# Redesigning a minibinder for a glutaredoxin family protein

The target is a glutaredoxin family protein from Betaproteobacteria.

Target sequence: MRLTLLSRTYCHLCHEMEQQVRARLPQGWGLEVVDIDQHPQLESQYDEQVPVLLAGEQELFHHFFDPAQWQAFLGRRGIG

Starting binder: SLKMEIYRKLISFLQKKRSSLSEKTFNSFFKQIEDFRQDPSLTEFEQMEIFAQLYDQIIYMAHKEQ

In silico complex, binder last:
């Protein structure tokens, strides 16, 4: 499974969310970090929401890592 | 200008977070954004850096004070 973190340069909340996800990322899963300011469509859509954690096109949560939503997502994927 | 685009984004975002902030915290951010607008010495790099820092701080304080 490959997750996407929508991020921005100089963003401390983005760095904090990245650390929280990487610490809990199941083995064999990946995390792609995307700087929205390099992608005008992403910037216009997500400017006020970064950091955003996505699975495909589905938002899991934004601004702060959400442990309850993280565990619910893993549960839906059969990871306890 | 870049500075005026950043100013408009920050003011709009701060207003959207008004209900999650104490009056004191809201007024402090408003003053910081006005000081940013009035500072003629900022390079474009410094403007983007301040934008990201104020955006982070507004989110953090709105979360903390809600």
């Amino acid at each position: 499974m490959r997750l996407t973190l929508l991020s921005r340069t100089y963003c401390h909340l983005c760095h904090e969310m990245e650390q929280q996800v990487r610490a809990r990322l199941p083995q064999g899963w990946g995390l792609e970090v995307v700087d929205i300011d390099q992608h005008p469509q992403l910037e216009s859509q997500y400017d006020e929401q970064v950091p955003v954690l996505l699975a495909g096109e589905q938002e899991l949560f934004h601004h702060f890592f959400d442990p309850a939503q993280w565990q619910a997502f893993l549960g839906r994927r059969g990871i306890g | 200008s870049l500075k005026m685009e950043i100013y408009r984004k920050l003011i709009s975002f701060l207003q959207k977070k008004r209900s999650s902030l104490s009056e004191k915290t809201f007024n402090s951010f408003f003053k910081q954004i006005e000081d940013f607008r009035q500072d003629p010495s900022l390079t474009e790099f410094e403007q983007m850096e301040i934008f990201a820092q104020l955006y982070d701080q507004i989110i953090y304080m709105a979360h903390k004070e809600q």

Every structure and outcome here is a computed prediction, not a laboratory measurement.

## His63→Ser

Problem: The binder's His63, on helix 3, rests against target Phe64. Could His63→Ser weaken the interaction?

Solution: Yes, it is predicted to weaken it greatly, leaving no reliable pose. Serine may be too small to cover Phe64. The starting design remains the parent, the best design so far.

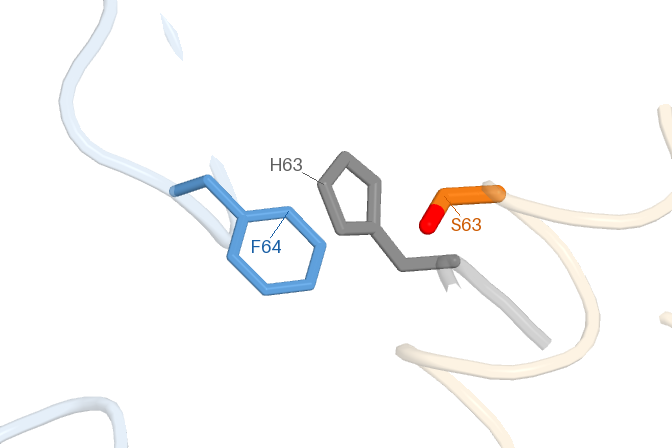
His63→Ser beside target Phe64, with the old side chain gray, the new one orange and target residues blue. Throughout, dashed lines are the polar contacts of just the one model drawn; the text counts only contacts that most of the models share.

## Asp56→Leu

Problem: Asp56, on binder helix 3, touches target Cys11 and hydrogen-bonds to the backbone of target His12. Is Asp56→Leu a good idea for binding?

Solution: Predicted binding drops sharply, and the pose becomes uncertain. A bulkier, nonpolar side chain probably sits poorly against that polar backbone.

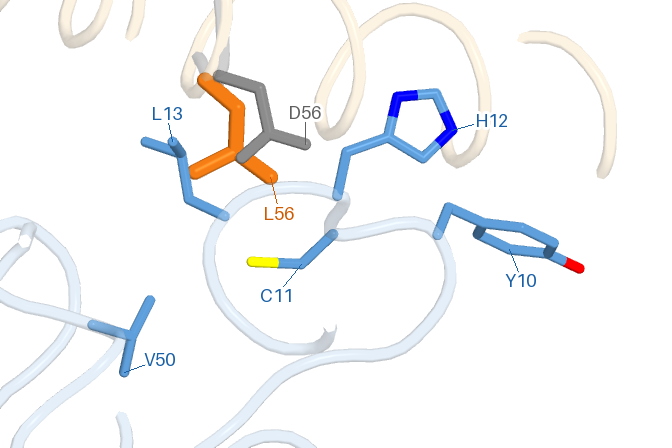
Asp56→Leu, overlaid on the parent's pose, near target Cys11, His12 and Leu13.

## His63→Ile

Problem: What comes of His63→Ile, which replaces the binder's ring against target Phe64 with a branched hydrocarbon?

Solution: A large predicted reduction in binding, with no dependable pose. Hydrophobicity alone seems insufficient here.

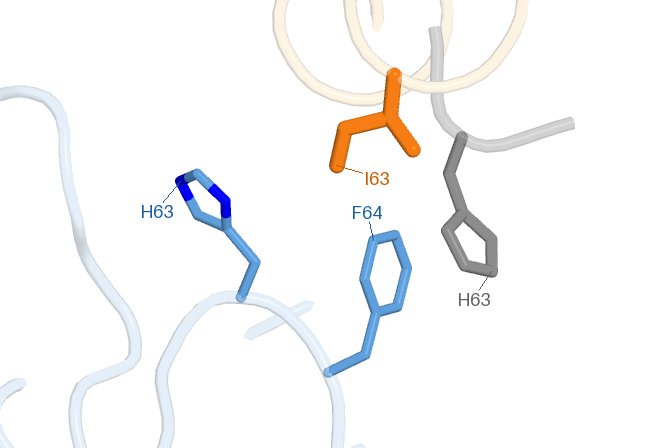
Binder His63→Ile near the target's own His63 and Phe64.

## Lys16→Arg

Problem: On binder helix 1, Lys16 lies against target Glu48 and forms a salt bridge with it. Could Lys16→Arg weaken the interaction?

Solution: Yes, modelled binding weakens, and the binder's placement is unclear. The charge is unchanged, so lysine's reach or compact tip may matter.

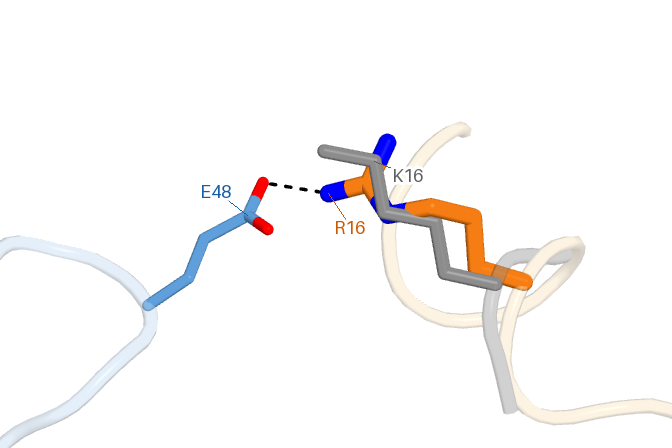
Lys16→Arg beside target Glu48.

## Lys16→His, Phe45→Met and Asp56→Phe

Problem: Binder Lys16 pairs with target Glu48, while on helix 3, Phe45 meets target Tyr10 and Asp56 meets target Cys11 and His12. Lys16→His, Phe45→Met and Asp56→Phe together: good idea or bad?

Solution: Bad, by prediction: binding falls steeply and no clear pose emerges. A lost salt bridge or crowding at position 56 could contribute, but the effects cannot be separated.

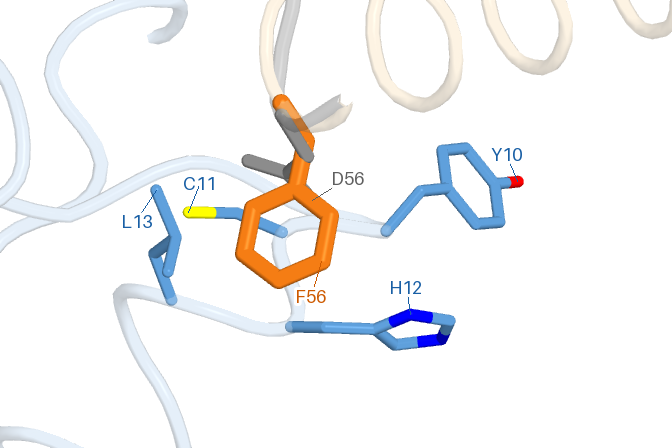
Asp56→Phe, overlaid on the parent's pose, near target Tyr10 through Leu13.

## Lys9→Asn

Problem: Lys9, on binder helix 1, forms salt bridges with target Glu43 and Asp47. What does Lys9→Asn do to binding?

Solution: The model predicts a large reduction and cannot place the binder reliably. Short, neutral asparagine presumably cannot hold those acidic residues.

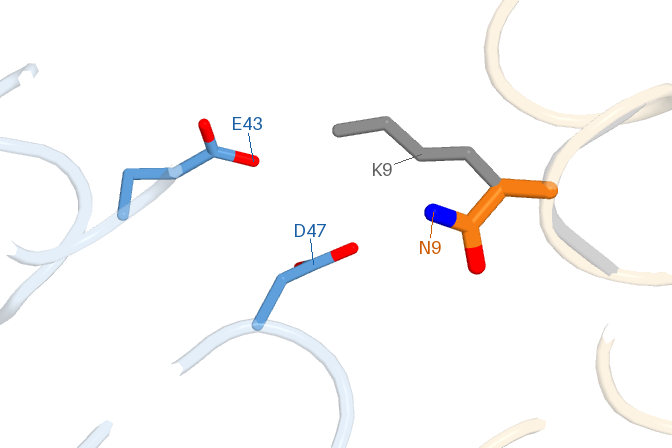
Lys9→Asn, overlaid on the parent's pose, near target Glu43 and Asp47.

## His63→Met

Problem: His63→Met gives the binder a flexible side chain where its ring meets target Phe64. Could this weaken the interaction?

Solution: Yes, a severe weakening is expected, with the pose unresolved. Since serine, isoleucine and methionine all fall short, histidine's flat, polar ring may be what fits.

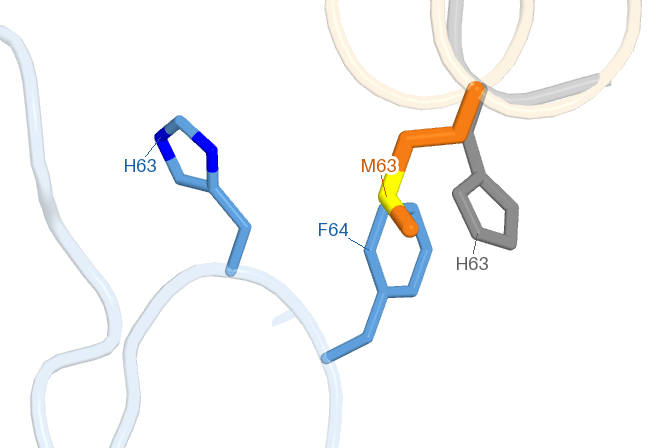
Binder His63→Met, overlaid on the parent's pose, near target His63 and Phe64.

## Lys9→Asn, Tyr55→Arg and Ile59→Asn

Problem: Binder Lys9 pairs with target Glu43 and Asp47. On helix 3, Tyr55 touches target Glu48 and Val50, hydrogen-bonding to target His63 and the backbone from Glu48 to Val50. Binder Ile59 nestles against target Leu13, His63 and Phe64. Is combining Lys9→Asn, Tyr55→Arg and Ile59→Asn a good idea?

Solution: Computed binding plunges, leaving no trustworthy pose. Lys9→Asn is very costly alone, so this says little about the other two mutations.

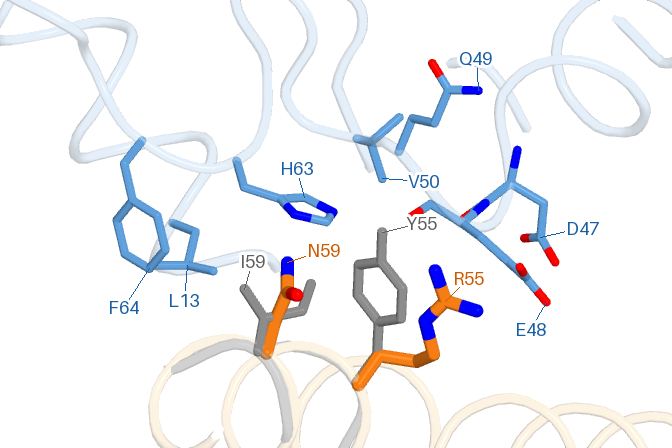
Tyr55→Arg and Ile59→Asn, overlaid on the parent's pose, near target Leu13, Asp47, Glu48 and Phe64.

## Met48→Val, Glu49→Met and Tyr55→Lys

Problem: On binder helix 3, Met48 grazes target Tyr10 and Asp37, Glu49 grazes Tyr10, and Tyr55 holds its hydrogen-bond network. What is the outcome of Met48→Val, Glu49→Met and Tyr55→Lys?

Solution: A predicted improvement, and this design becomes the parent. Val48 makes no lasting contact, Met49 settles onto Tyr10, and Lys55 forms a salt bridge with target Asp47, despite the target's positive Arg8 nearby. Binder Asp56 also gains packing and a backbone hydrogen bond with target Leu13. These gains plausibly outweigh the lost network, though no single mutation can take credit.

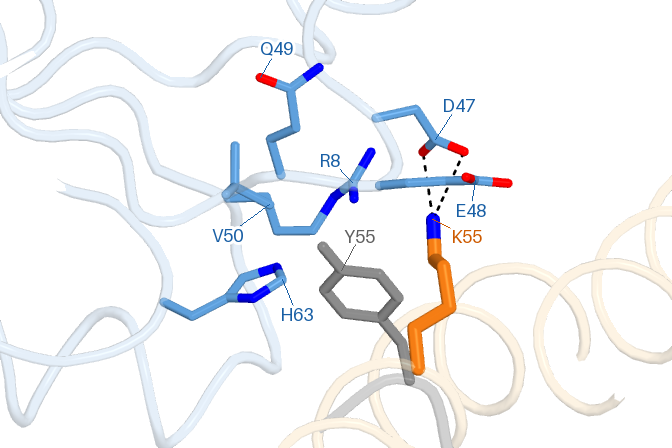
Tyr55→Lys among target Arg8, Asp47, Glu48, Gln49, Val50 and His63.

## Ala52→Trp

Problem: Ala52, on binder helix 3, sits against target Tyr10. Could Ala52→Trp weaken the interaction?

Solution: Yes, drastically, according to the model, which finds no convincing pose. Tryptophan probably overfills a space suited to a methyl group.

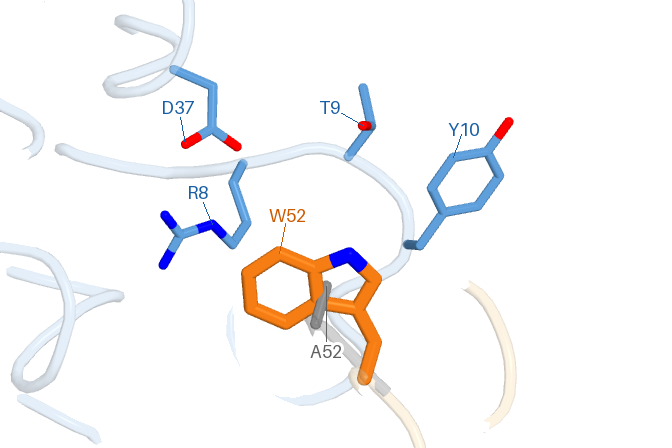
Ala52→Trp near target Arg8, Thr9, Tyr10 and Asp37.

## Lys16→Val

Problem: The parent's Lys16 still forms its salt bridge with target Glu48. Lys16→Val: good idea or bad?

Solution: Bad for predicted binding, which drops heavily as the pose loses definition. Valine likely lacks both the reach and the charge to engage Glu48.

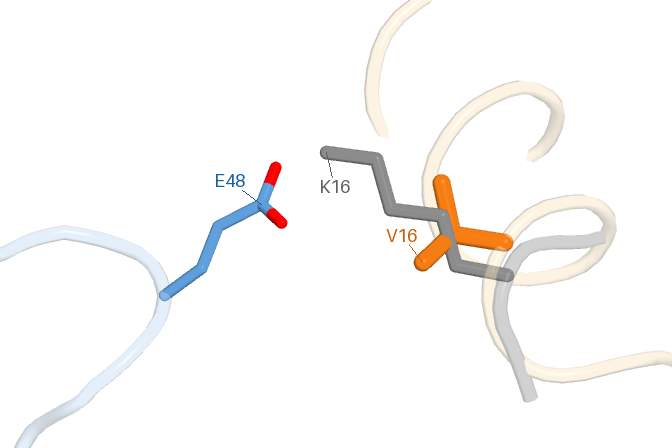
Lys16→Val beside target Glu48.

## Phe45→Lys

Problem: Binder Phe45 leans on target Tyr10. What is the binding outcome of Phe45→Lys?

Solution: A predicted improvement, so Lys45 is carried forward. The lysine only brushes Tyr10, and the contacts do not explain the gain.

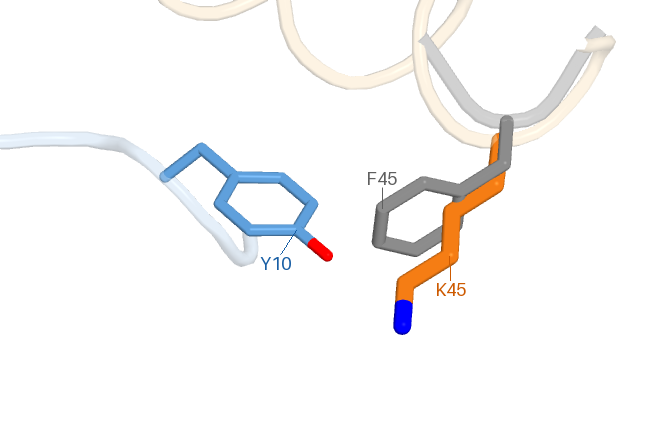
Phe45→Lys beside target Tyr10.

## Lys45→Leu, Ala52→Leu and His63→Thr

Problem: In the binder, Lys45 skims target Tyr10, Ala52 presses against it, and His63 meets target Phe64. Could Lys45→Leu, Ala52→Leu and His63→Thr weaken the interaction?

Solution: Yes, predicted binding is far weaker, without a settled pose. Crowding at 52 and losing the ring at 63 would both fit earlier designs, but neither is isolated here.

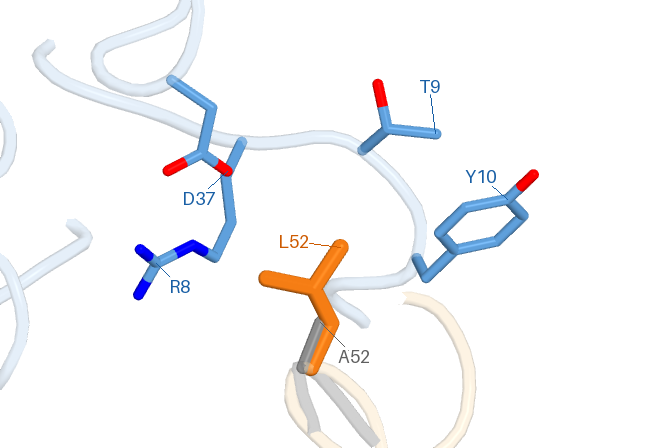
Ala52→Leu, overlaid on the parent's pose, near target Arg8, Thr9, Tyr10 and Asp37.

## Asp56→Pro

Problem: Binder Asp56 now touches target Cys11, His12 and Leu13, hydrogen-bonding to the backbone of the latter two. Is Asp56→Pro a good idea?

Solution: No, expected binding drops steeply, and the pose is uncertain. Proline removes the polar group and may also distort helix 3.

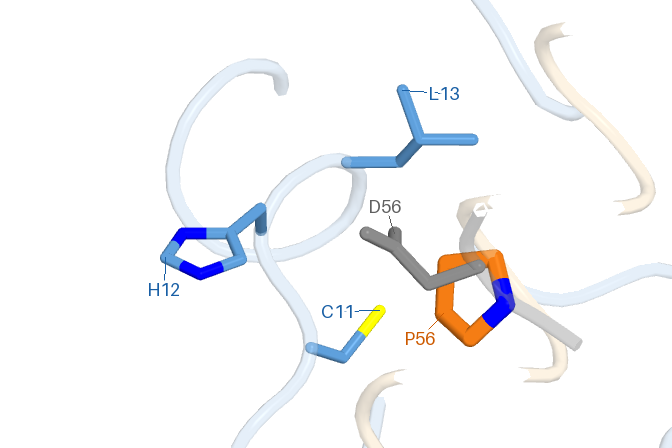
Asp56→Pro near target Cys11, His12 and Leu13.

## Lys55→Arg

Problem: Binder Lys55 pairs with target Asp47, close to target Arg8. What does Lys55→Arg do to binding?

Solution: It brings a large predicted improvement and becomes part of the parent. Still near Arg8, Arg55 keeps the salt bridge, hydrogen-bonds to Asp47's backbone and lies against target Glu48. Its broad guanidinium group probably lets it engage side chain and backbone together. Elsewhere, binder Val48 meets target Tyr10 and binder Phe51 meets Arg8, while Asp56 loses its hydrogen bond to target Leu13.

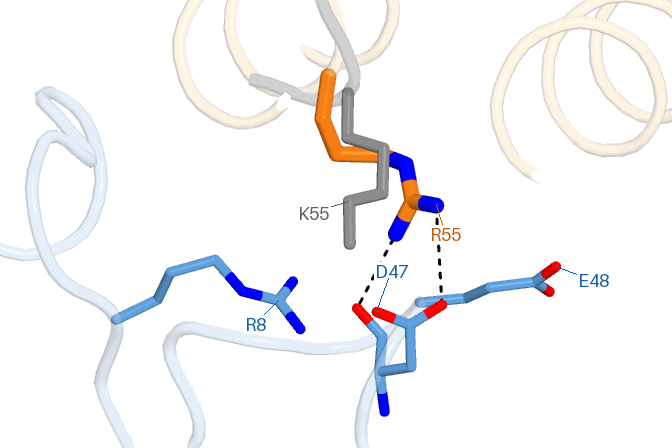
Lys55→Arg among target Arg8, Asp47 and Glu48.

## Asp56→Ser

Problem: Binder Asp56 retains its packing against target Cys11, His12 and Leu13 and its hydrogen bond to His12's backbone. Could Asp56→Ser weaken the interaction?

Solution: Unlikely; predicted binding stays similar, and the parent keeps Asp56. Serine touches only Leu13, suggesting that being small and polar matters more here than the charge or the hydrogen bond.

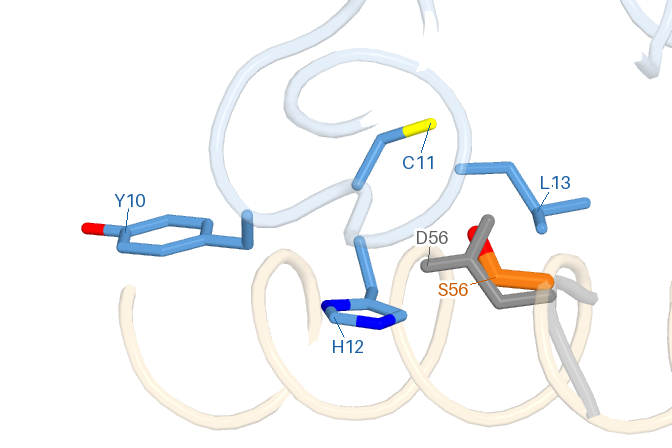
Asp56→Ser near target Tyr10 through Leu13.

## Lys45→Glu, Met49→Lys and Phe51→Tyr

Problem: On binder helix 3, Lys45 and Met49 now both rest on target Tyr10, and Phe51 on target Arg8. Lys45→Glu, Met49→Lys and Phe51→Tyr: good idea or bad?

Solution: Bad on balance; modelled binding drops. Glu45 hydrogen-bonds to Tyr10, Lys49 lies against it, and Tyr51 touches and hydrogen-bonds to target Asp47. Binder Lys9 gains a salt bridge to Asp47, while Arg55 loses its own and gains a hydrogen bond to target Glu48's backbone. That reshuffling may be the cost, though it cannot be pinned on one mutation.

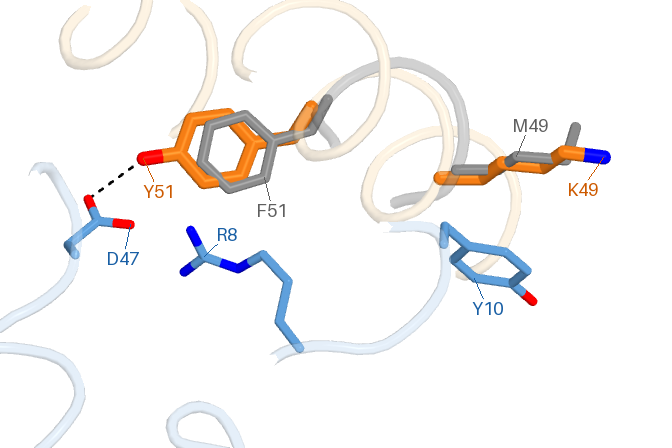
Phe51→Tyr and Met49→Lys near target Arg8, Tyr10 and Asp47.

## Phe13→Arg

Problem: Phe13, on binder helix 1, lies against target Glu48. What is the outcome of Phe13→Arg?

Solution: A large reduction in predicted binding, with no credible pose. Although Glu48 is acidic, the ring's packing seems more valuable than another positive charge.

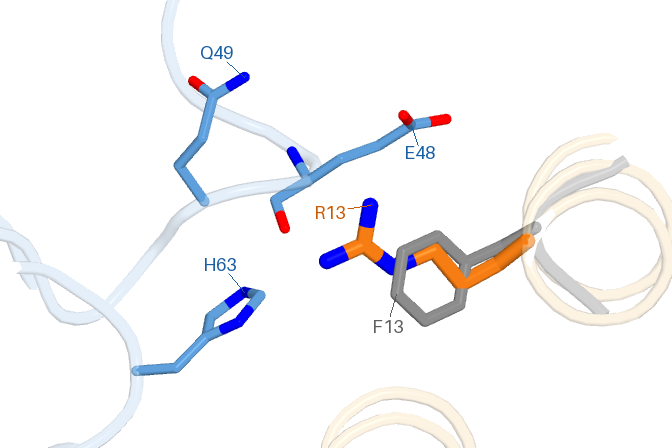
Phe13→Arg, overlaid on the parent's pose, near target Glu48, Gln49 and His63.

## The final design

The best design carries Phe45→Lys, Met48→Val, Glu49→Met and Tyr55→Arg, the last reached by way of lysine. It is predicted to bind far better than the starting design, with a confidently modelled interface.

Final binder: SLKMEIYRKLISFLQKKRSSLSEKTFNSFFKQIEDFRQDPSLTEKEQVMIFAQLRDQIIYMAHKEQ

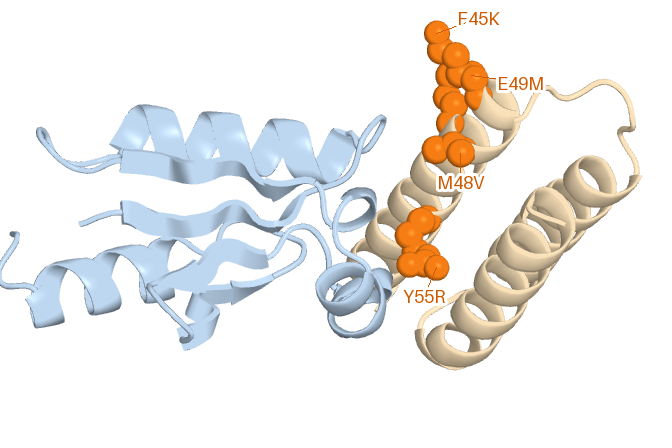
The final complex, with the target pale blue, the binder pale orange and side chains that differ from the start as orange spheres.

## What this target wants

The predictions favor positive charges facing the target's acidic Glu43, Asp47 and Glu48: lysine at binder positions 9 and 16, and arginine at 55. The two are not interchangeable, since arginine beats lysine at 55 and trails it at 16. Nearby position 13 prefers phenylalanine to arginine.

Around target Tyr10, the favored binder has a small Ala52 alongside Val48 and Met49, though those two are never tested alone, and lysine rather than phenylalanine at 45. Binder Phe51 covers target Arg8, and Ile59 meets target Leu13, His63 and Phe64, but both are changed only in combinations.

Position 56 appears to need a small polar residue, aspartate or serine, and position 63 does best with histidine against target Phe64. The predictions discourage bulk at 52, large nonpolar residues or proline at 56, and removing the charges at 9 and 16.